Biochemist: A phenylalanine sits in a strand of our target, the DUF4773 domain-containing protein from Bdelloidea, where both chains of an antibody Fv are modelled to meet it.

The target sequence is: MFYSLFFLITLSIATDLSYGMKPNWPGSYNVTPLCNQEMCCCLSGEVQVKEVAYFFMTISGKLAGQCNGLSTFFLPAMKPSTYSTKLPIVGVINLSEDSSTVTVESPIGTQCNGRAIRQ

The starting Fv is: VH: EVQLLESGGGLVQPGGSLRLSCAASGFTFFNYMMSWVRQAPGKGLEWVSSIFLFGEDIYYADSVKGRFTISRDNSKNTLYLQMNSLRAEDTAVYYCARLYFSEDYPDVVLDVWGQGTTVTVSS VL: QAVLTQPASLSASPGASASLTCTLRSGISVGKKTIYWYQQKPGSPPQYLLRYKSDSDKQQGSGVPSRFSGSKDASANAGILLISGLQSEDEADYYCMILLKIAMVFGGGTKLTVL

Predicted starting complex, target first:
Amino acid sequence: MFYSLFFLITLSIATDLSYGMKPNWPGSYNVTPLCNQEMCCCLSGEVQVKEVAYFFMTISGKLAGQCNGLSTFFLPAMKPSTYSTKLPIVGVINLSEDSSTVTVESPIGTQCNGRAIRQ
Amino acid sequence: EVQLLESGGGLVQPGGSLRLSCAASGFTFFNYMMSWVRQAPGKGLEWVSSIFLFGEDIYYADSVKGRFTISRDNSKNTLYLQMNSLRAEDTAVYYCARLYFSEDYPDVVLDVWGQGTTVTVSS
Amino acid sequence: QAVLTQPASLSASPGASASLTCTLRSGISVGKKTIYWYQQKPGSPPQYLLRYKSDSDKQQGSGVPSRFSGSKDASANAGILLISGLQSEDEADYYCMILLKIAMVFGGGTKLTVL
Repeated sequence: MFYSLFFLITLSIATDLSYGMKPNWPGSYNVTPLCNQEMCCCLSGEVQVKEVAYFFMTISGKLAGQCNGLSTFFLPAMKPSTYSTKLPIVGVINLSEDSSTVTVESPIGTQCNGRAIRQ
Repeated sequence: EVQLLESGGGLVQPGGSLRLSCAASGFTFFNYMMSWVRQAPGKGLEWVSSIFLFGEDIYYADSVKGRFTISRDNSKNTLYLQMNSLRAEDTAVYYCARLYFSEDYPDVVLDVWGQGTTVTVSS
Repeated sequence: QAVLTQPASLSASPGASASLTCTLRSGISVGKKTIYWYQQKPGSPPQYLLRYKSDSDKQQGSGVPSRFSGSKDASANAGILLISGLQSEDEADYYCMILLKIAMVFGGGTKLTVL
């Protein structure tokens, strides 16, 4: 009766893979070096993404560089159903396929791009 | 003191237009999402529309979609509702409300309301 | 089928307790929803009272007396606003609200009379 055991094994593998096919935006992320703080307003330290009321999220964290005196930010947003979203002023935000890495494509230029890695 | 003050209500014929304004004071306006909520005479509350901090995301109730346009001017601390193709069922008191999100308790709460402005749609 | 159903009116004596119910439509579980409560006195705009999802996930509005509290009755699929030690100023309309996706959906309201 090996095909019954094989079916159970394949079902378990499929369910594991299916959970990894959806974006998982909420979490804590550590900012990694990429953004030029001498020229840009950059994410710094830790970034928190919290789910709110199922369909929303909040993004908060620290800023460094040319931020007009701002050192923190708090930004409500729609929680995306895809791996990419656009936030005004910030730019295009991308989540890696495994949801481990967030990148920011700055509207100002690539020297202002950002990256953060899930803790 | 945190305040919201609506204006621009009035009497209008069916098919007409009005623009409502909501002046905000006592808080940092661009840090908050804003909403319009209406209440027909003798009826309950009905959500109309919400707008994010910089106008990047906008949502409407199905009853007003395509006819109403929410907007904001953060330099003037003012929220707007452009109402076109008005119908008798749009007759209501229109409230401007502040939508609160907290880092400590992320939540979607209408925590500050204006006094309302009355819109009457009648022949 | 209304999304939220509230009784139209409720009466209670000063000093007693009032239990205001907000019943969710079949297919929407009260256990999964945060129930928001608003008070509206005649001639005034609504005011936020509190929200309740669970005993570990709830919030009292600023300046709202502790005699106002939220709970749920899972068997009735309902949110509950409890007002203890009723005072004459508690006479008002009370609205519950939930989020359905991005839409805010209000109940029809309950007029509480304190006699």

What surrounds that ring?

Structural biologist: It is target Phe56, numbering sequentially along each chain rather than by an antibody scheme. Its largely hydrophobic surroundings include Val52, Phe55, Phe74, Pro76, Ala77 and Met78 in the target's strands, and Pro88 and Ile89 in a loop. Every structure and binding outcome here is computed, not measured.

Biochemist: Tell me what heavy-chain Phe52Met with light-chain Lys101Gly/Ile102Pro does to affinity.

Structural biologist: It raises predicted affinity greatly. In CDR-H2, Met52 keeps the phenylalanine's contacts with target Phe56 and Ala77 but releases Met78. In CDR-L3, Gly101 gives up most of the lysine's contact with target Phe55, and Pro102 rests on that ring instead of Phe56 and Met78. Heavy-chain Tyr59 also moves from target Met78 to Phe55, and heavy-chain Val108 from target Phe56 to Val52. Glycine and proline may shape a turn that suits the site, though no mutation can be credited alone. This becomes the parent sequence.

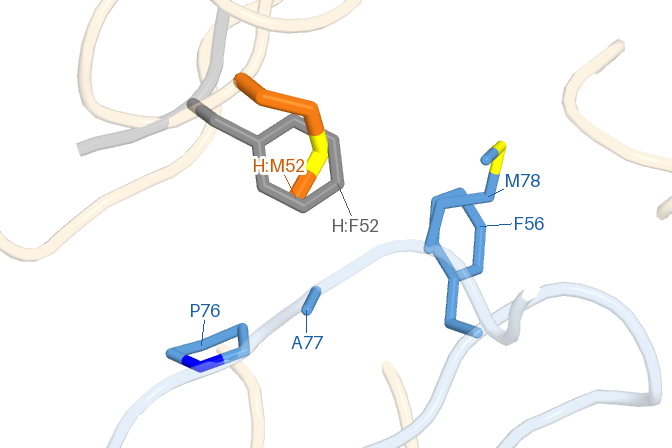
Heavy-chain Phe52Met beside target Phe56, Ala77 and Met78, with the old side chain gray, the new one orange and target residues blue. Only one of the repeated predictions is pictured each time, with dashes for its possible hydrogen bonds; the text follows the consensus of the predictions, so the two can differ.

Biochemist: Does heavy-chain Phe101Val/Glu103Gln/Pro106Thr gain or lose affinity compared with that parent?

Structural biologist: It loses a great deal of predicted affinity. In CDR-H3, Phe101 spans target Val52, Phe56, Thr58, Phe74 and Pro76, whereas valine reaches neither aromatic ring. Heavy-chain Gln103 adds hydrogen bonds to target Lys50 and Ser60, and heavy-chain Thr106 meets that same lysine, but these polar additions apparently cannot replace the aromatic packing.

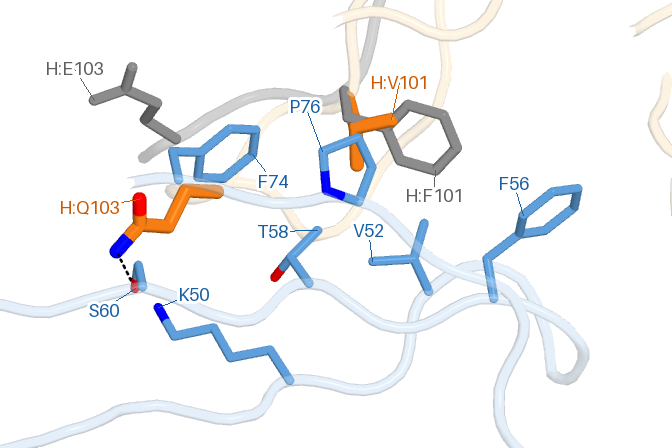
Heavy-chain Phe101Val/Glu103Gln with target Lys50, Phe56, Ser60 and Phe74.

Biochemist: Does heavy-chain Tyr59Arg/Pro106Val with light-chain Pro102Val make a better binder?

Structural biologist: No, a much worse one is predicted, with no reliable placement on the target. In the parent, heavy-chain Tyr59 and light-chain Pro102 both lie against target Phe55, while heavy-chain Pro106 only grazes the target. Replacing both rings around that phenylalanine is a plausible cause.

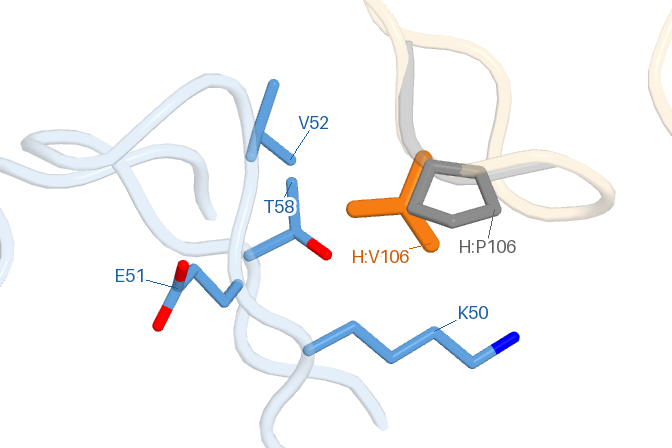
Heavy-chain Pro106Val near target Lys50, Glu51 and Val52.

Biochemist: Does heavy-chain Met33Trp with light-chain Lys53Ile/Pro102Ile weaken or strengthen the association?

Structural biologist: It weakens the modelled association sharply. The CDR-H1 tryptophan keeps methionine's contact with target Phe56 and adds Pro76, Ala77 and Met78. However, light-chain Ile102 returns to target Phe56 and Met78, and both it and heavy-chain Tyr59 leave target Phe55. Position 53 in CDR-L2 makes no lasting contact either way. The extra bulk may displace a better arrangement.

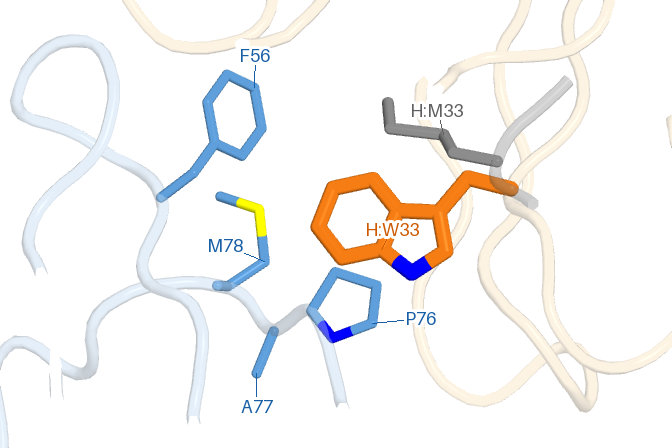
Heavy-chain Met33Trp with target Phe56, Pro76, Ala77 and Met78.

Biochemist: True or false: heavy-chain Asp57Ile/Val108Lys with light-chain Gly101Asp would impair recognition?

Structural biologist: True, predicted recognition suffers badly, and no dependable complex emerges. Heavy-chain Asp57 and light-chain Gly101 scarcely reach the target in the parent, but heavy-chain Val108 sits against target Val52. Lysine there, like aspartate near target Phe55, would bring charge to a nonpolar surface, which is probably costly.

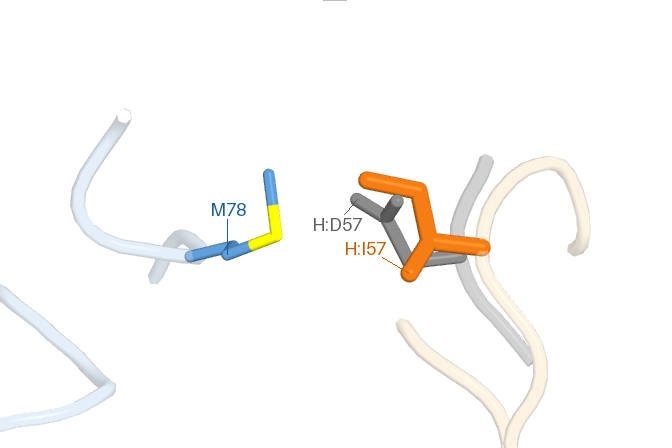
Heavy-chain Asp57Ile near target Met78, with the mutant laid onto the parent's pose.

Biochemist: Should heavy-chain Phe54Tyr/Val108Ile with light-chain Leu99Ile be considered a gain-of-binding mutant?

Structural biologist: Yes, it gains predicted binding. In CDR-H2, Tyr54 reaches target Ile89 as well as Pro88. Heavy-chain Ile108, one carbon larger than valine, keeps target Val52 and adds Phe56. In CDR-L3, Ile99 settles against target Ala53, which leucine only brushed. Together these conservative changes seem to tighten the fit, and all three enter the parent sequence.

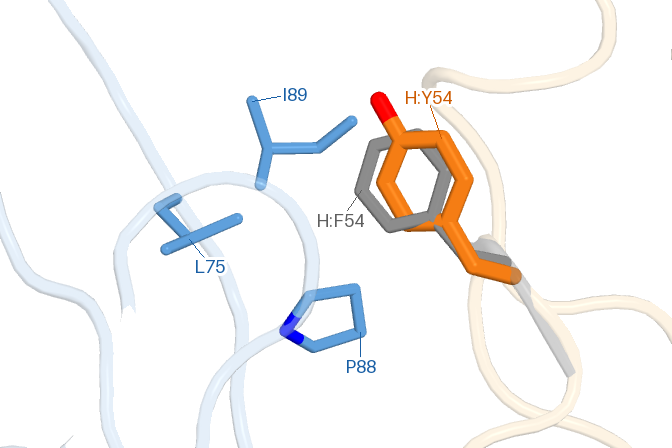
Heavy-chain Phe54Tyr with target Leu75, Pro88 and Ile89.

Biochemist: What does heavy-chain Tyr54Phe with light-chain Gly101Lys/Pro102Ile do to affinity?

Structural biologist: It lowers computed affinity steeply. These restored starting residues still make contact: heavy-chain Phe54 with target Pro88 and Ile89, and both light-chain residues with target Phe55. But heavy-chain Tyr59 slips from target Phe55 back to Met78, suggesting that the glycine and proline help position it.

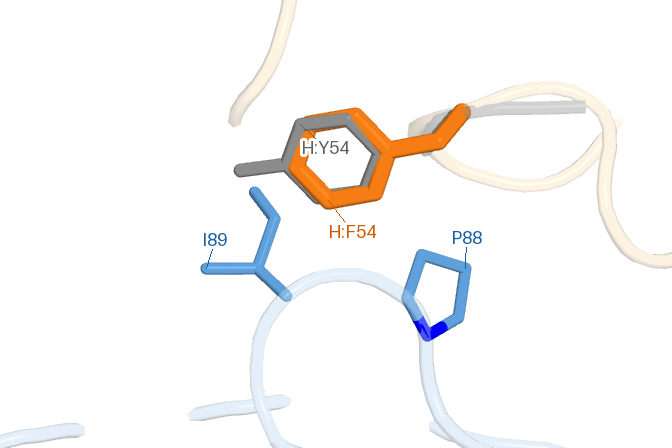
Heavy-chain Tyr54Phe beside target Pro88 and Ile89.

Biochemist: Does heavy-chain Asp57Glu with light-chain Gly101Arg gain or lose affinity?

Structural biologist: It is predicted to lose heavily, and its binding geometry is uncertain. In the parent, heavy-chain Asp57 now lies against target Met78, and light-chain Gly101 skims target Phe55 and Phe56. Arginine may crowd those rings or distort the turn, although the longer glutamate could also contribute.

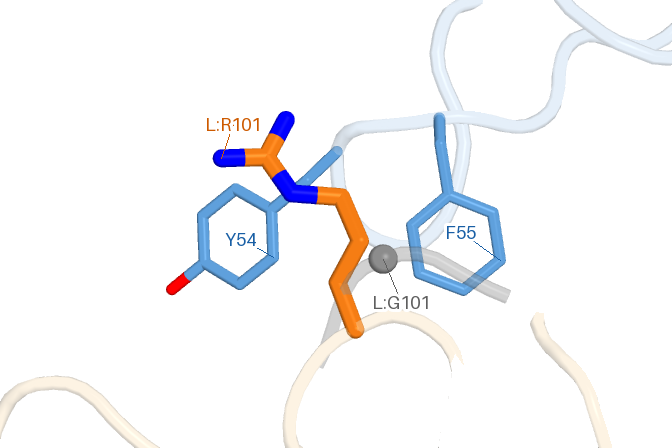
Light-chain Gly101Arg near target Tyr54 and Phe55.

Biochemist: Is the antibody a better binder with heavy-chain Met52Val/Asp57Ile and light-chain Pro102Trp?

Structural biologist: No, it is expected to be far worse. The parent residues touch target Ala77, Met78 and Phe55 respectively, but the mutant has no trustworthy pose to compare. Branched valine may lack methionine's reach, and tryptophan may overfill proline's space.

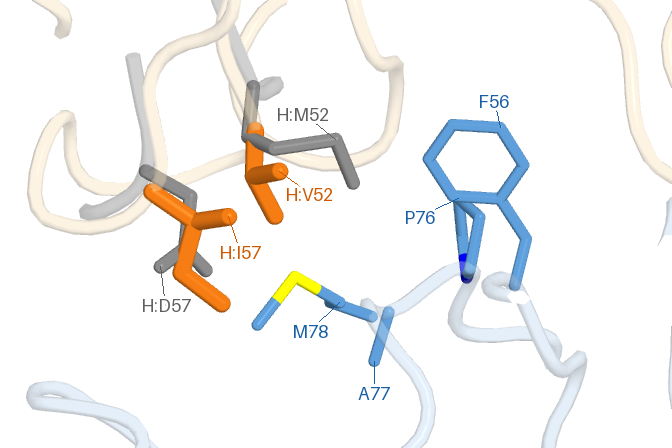
Heavy-chain Met52Val/Asp57Ile with target Phe56, Ala77 and Met78.

Biochemist: Does heavy-chain Tyr59Phe/Phe101Tyr/Ser102Tyr strengthen or weaken the association?

Structural biologist: It greatly weakens the predicted association, leaving the new contacts unresolved. Heavy-chain Tyr59, against target Phe55 and Phe56, loses its hydroxyl. Heavy-chain Phe101 gains one in largely nonpolar surroundings, and heavy-chain Ser102, at the edge of target Phe74, becomes bulky. An unpaired buried hydroxyl or simple crowding could explain the loss.

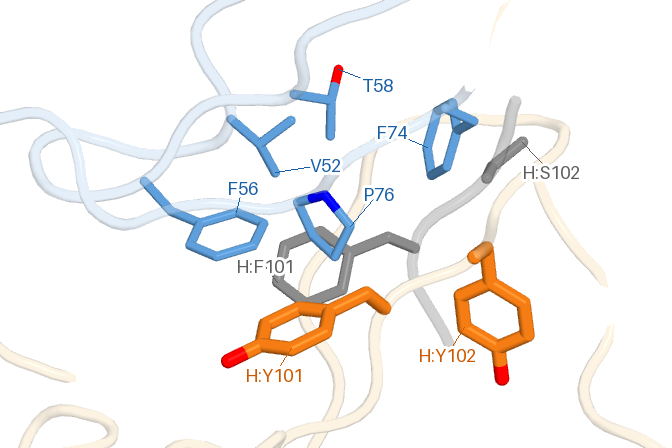
Heavy-chain Phe101Tyr/Ser102Tyr with target Val52, Phe56, Phe74 and Pro76.

Biochemist: True or false: heavy-chain Met52Tyr/Glu103Ile would impair recognition?

Structural biologist: True, modelled recognition is severely impaired, with no convincing bound arrangement. In the parent, heavy-chain Met52 meets target Ala77, and heavy-chain Glu103 lies along target Phe74. A rigid tyrosine may not fit where methionine can bend, but its effect cannot be separated from the isoleucine's.

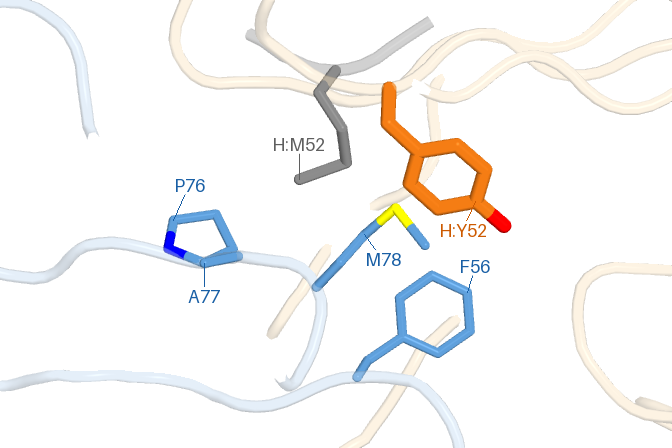
Heavy-chain Met52Tyr near target Phe56, Pro76, Ala77 and Met78.

Biochemist: Does heavy-chain Tyr54Phe/Pro106Asn with light-chain Gly101Leu count as a gain-of-binding mutant?

Structural biologist: No, it loses much of its predicted binding and cannot be placed reliably. It removes a hydroxyl near target Pro88 and Ile89, and replaces a proline and a glycine that hardly touch the target. Those two may matter for loop shape, since proline restricts the backbone and glycine permits unusual angles.

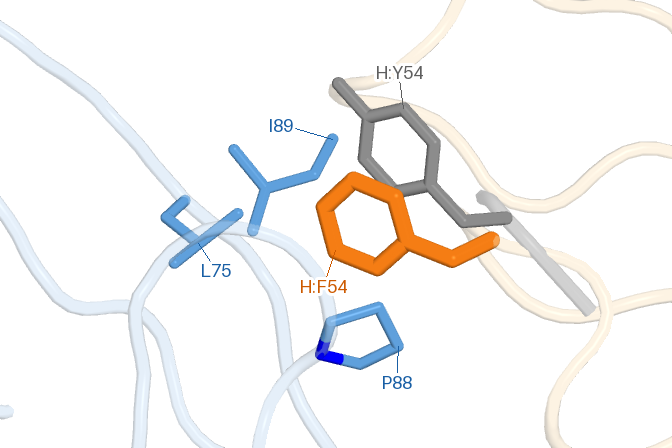
Heavy-chain Tyr54Phe with target Leu75, Pro88 and Ile89.

Biochemist: Tell me what heavy-chain Met33Leu with light-chain Ile99Val does to affinity.

Structural biologist: It lowers predicted affinity sharply. Heavy-chain Leu33 keeps target Phe56 and adds Pro76, while light-chain Val99 still meets target Ala53. The contacts do not explain this loss.

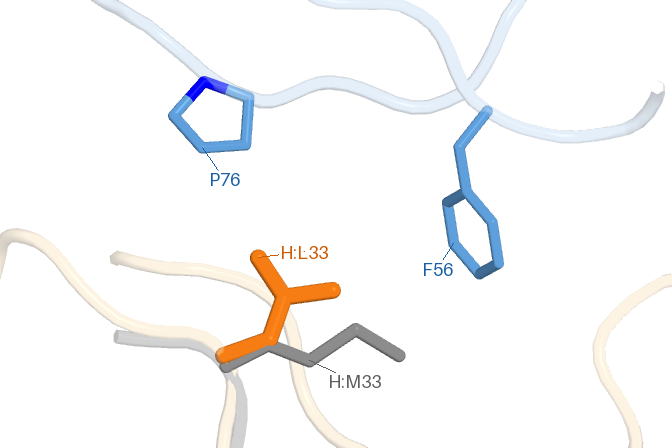
Heavy-chain Met33Leu beside target Phe56 and Pro76.

Biochemist: Does heavy-chain Asp107Ser with light-chain Lys33Tyr gain or lose affinity against the parent?

Structural biologist: It gains predicted affinity. In CDR-L1, Lys33 has no stable partner, whereas tyrosine lies against target Tyr54, on a loop of the site. Heavy-chain position 107 only brushes target Val52 before and after. The new aromatic contact is an attractive explanation, though removing the charges may also help. Both mutations join the parent sequence.

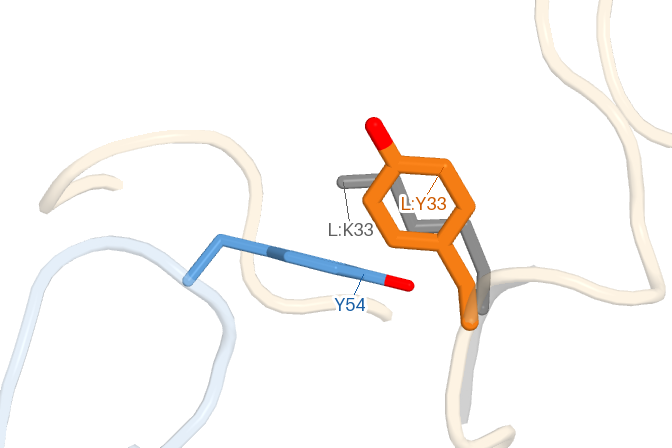
Light-chain Lys33Tyr beside target Tyr54.

Biochemist: Does heavy-chain Tyr54Arg/Ile108Leu make it a better binder?

Structural biologist: No, a far worse one is predicted, without a well-defined pose. Arginine puts charge where the tyrosine ring covers target Pro88 and Ile89. Leucine branches differently from isoleucine and may fit less well between target Val52 and Phe56. Either could be responsible.

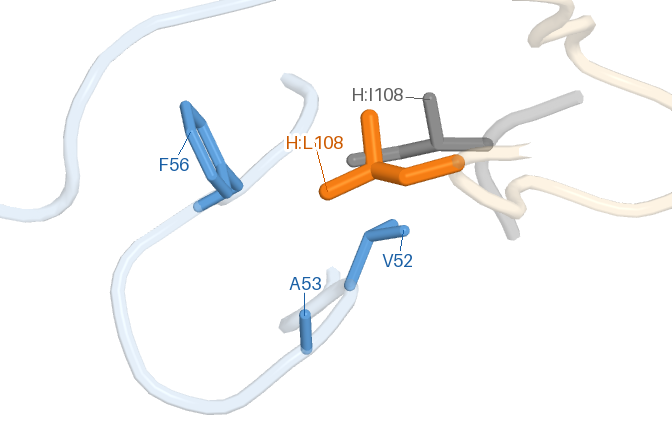
Heavy-chain Ile108Leu with target Val52, Ala53 and Phe56.

Biochemist: Does heavy-chain Met52Gln with light-chain Pro102Ile weaken or strengthen the association?

Structural biologist: It weakens the computed association greatly, and the mutant's contacts are uncertain. Glutamine resembles methionine in length but offers a polar amide to target Phe56 and Ala77. Isoleucine removes the proline ring from target Phe55, and probably alters the turn as well.

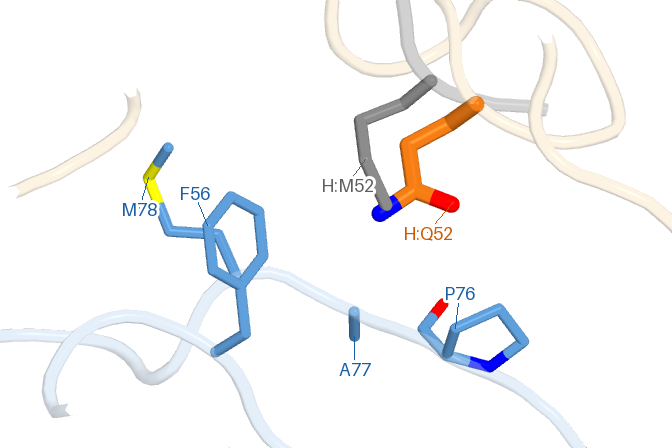
Heavy-chain Met52Gln near target Phe56, Ala77 and Met78.

Biochemist: Which design comes out best overall?

Structural biologist: The one carrying heavy-chain Phe52Met/Phe54Tyr/Asp107Ser/Val108Ile and light-chain Lys33Tyr/Leu99Ile/Lys101Gly/Ile102Pro. It is predicted to bind far better than the starting Fv, and its confidently modelled interface includes a backbone hydrogen bond between light-chain Lys32 and target Tyr54.

Its sequence is: VH: EVQLLESGGGLVQPGGSLRLSCAASGFTFFNYMMSWVRQAPGKGLEWVSSIMLYGEDIYYADSVKGRFTISRDNSKNTLYLQMNSLRAEDTAVYYCARLYFSEDYPSIVLDVWGQGTTVTVSS VL: QAVLTQPASLSASPGASASLTCTLRSGISVGKYTIYWYQQKPGSPPQYLLRYKSDSDKQQGSGVPSRFSGSKDASANAGILLISGLQSEDEADYYCMIILGPAMVFGGGTKLTVL

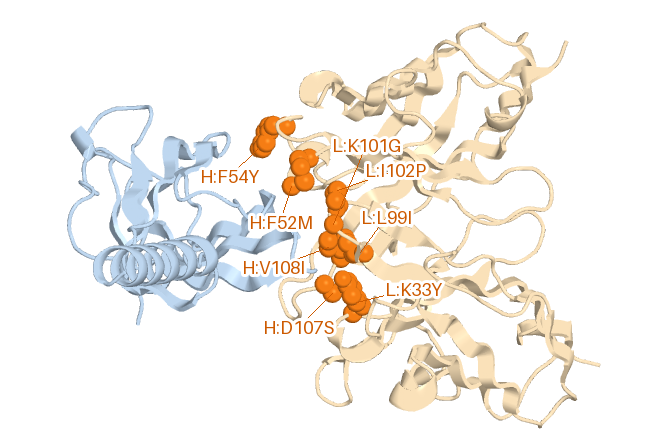
The whole final complex, with the target pale blue, the binder pale orange and side chains that differ from the start as orange spheres.

Biochemist: So what does this target want from a binder?

Structural biologist: The predictions favor closely fitted hydrophobic contact around target Phe56. On the heavy chain, that means phenylalanine at 101 spanning the strands, isoleucine at 108 and flexible methionines at 33 and 52. Rings suit the edges: heavy-chain Tyr54 on target Pro88 and Ile89, light-chain Tyr33 on target Tyr54, and heavy-chain Tyr59 with light-chain Pro102 on target Phe55. The favored light chain also has glycine at 101 and isoleucine at 99, the latter against target Ala53.

They disfavor new charged or polar groups in the hydrophobic centre, oversized side chains, and replacing the CDR-L3 glycine and proline. Extra contacts or hydrogen bonds do not guarantee improvement, and even conservative swaps can be costly. Because the mutations always come in groups, these preferences are firmer for the combinations than for any single residue.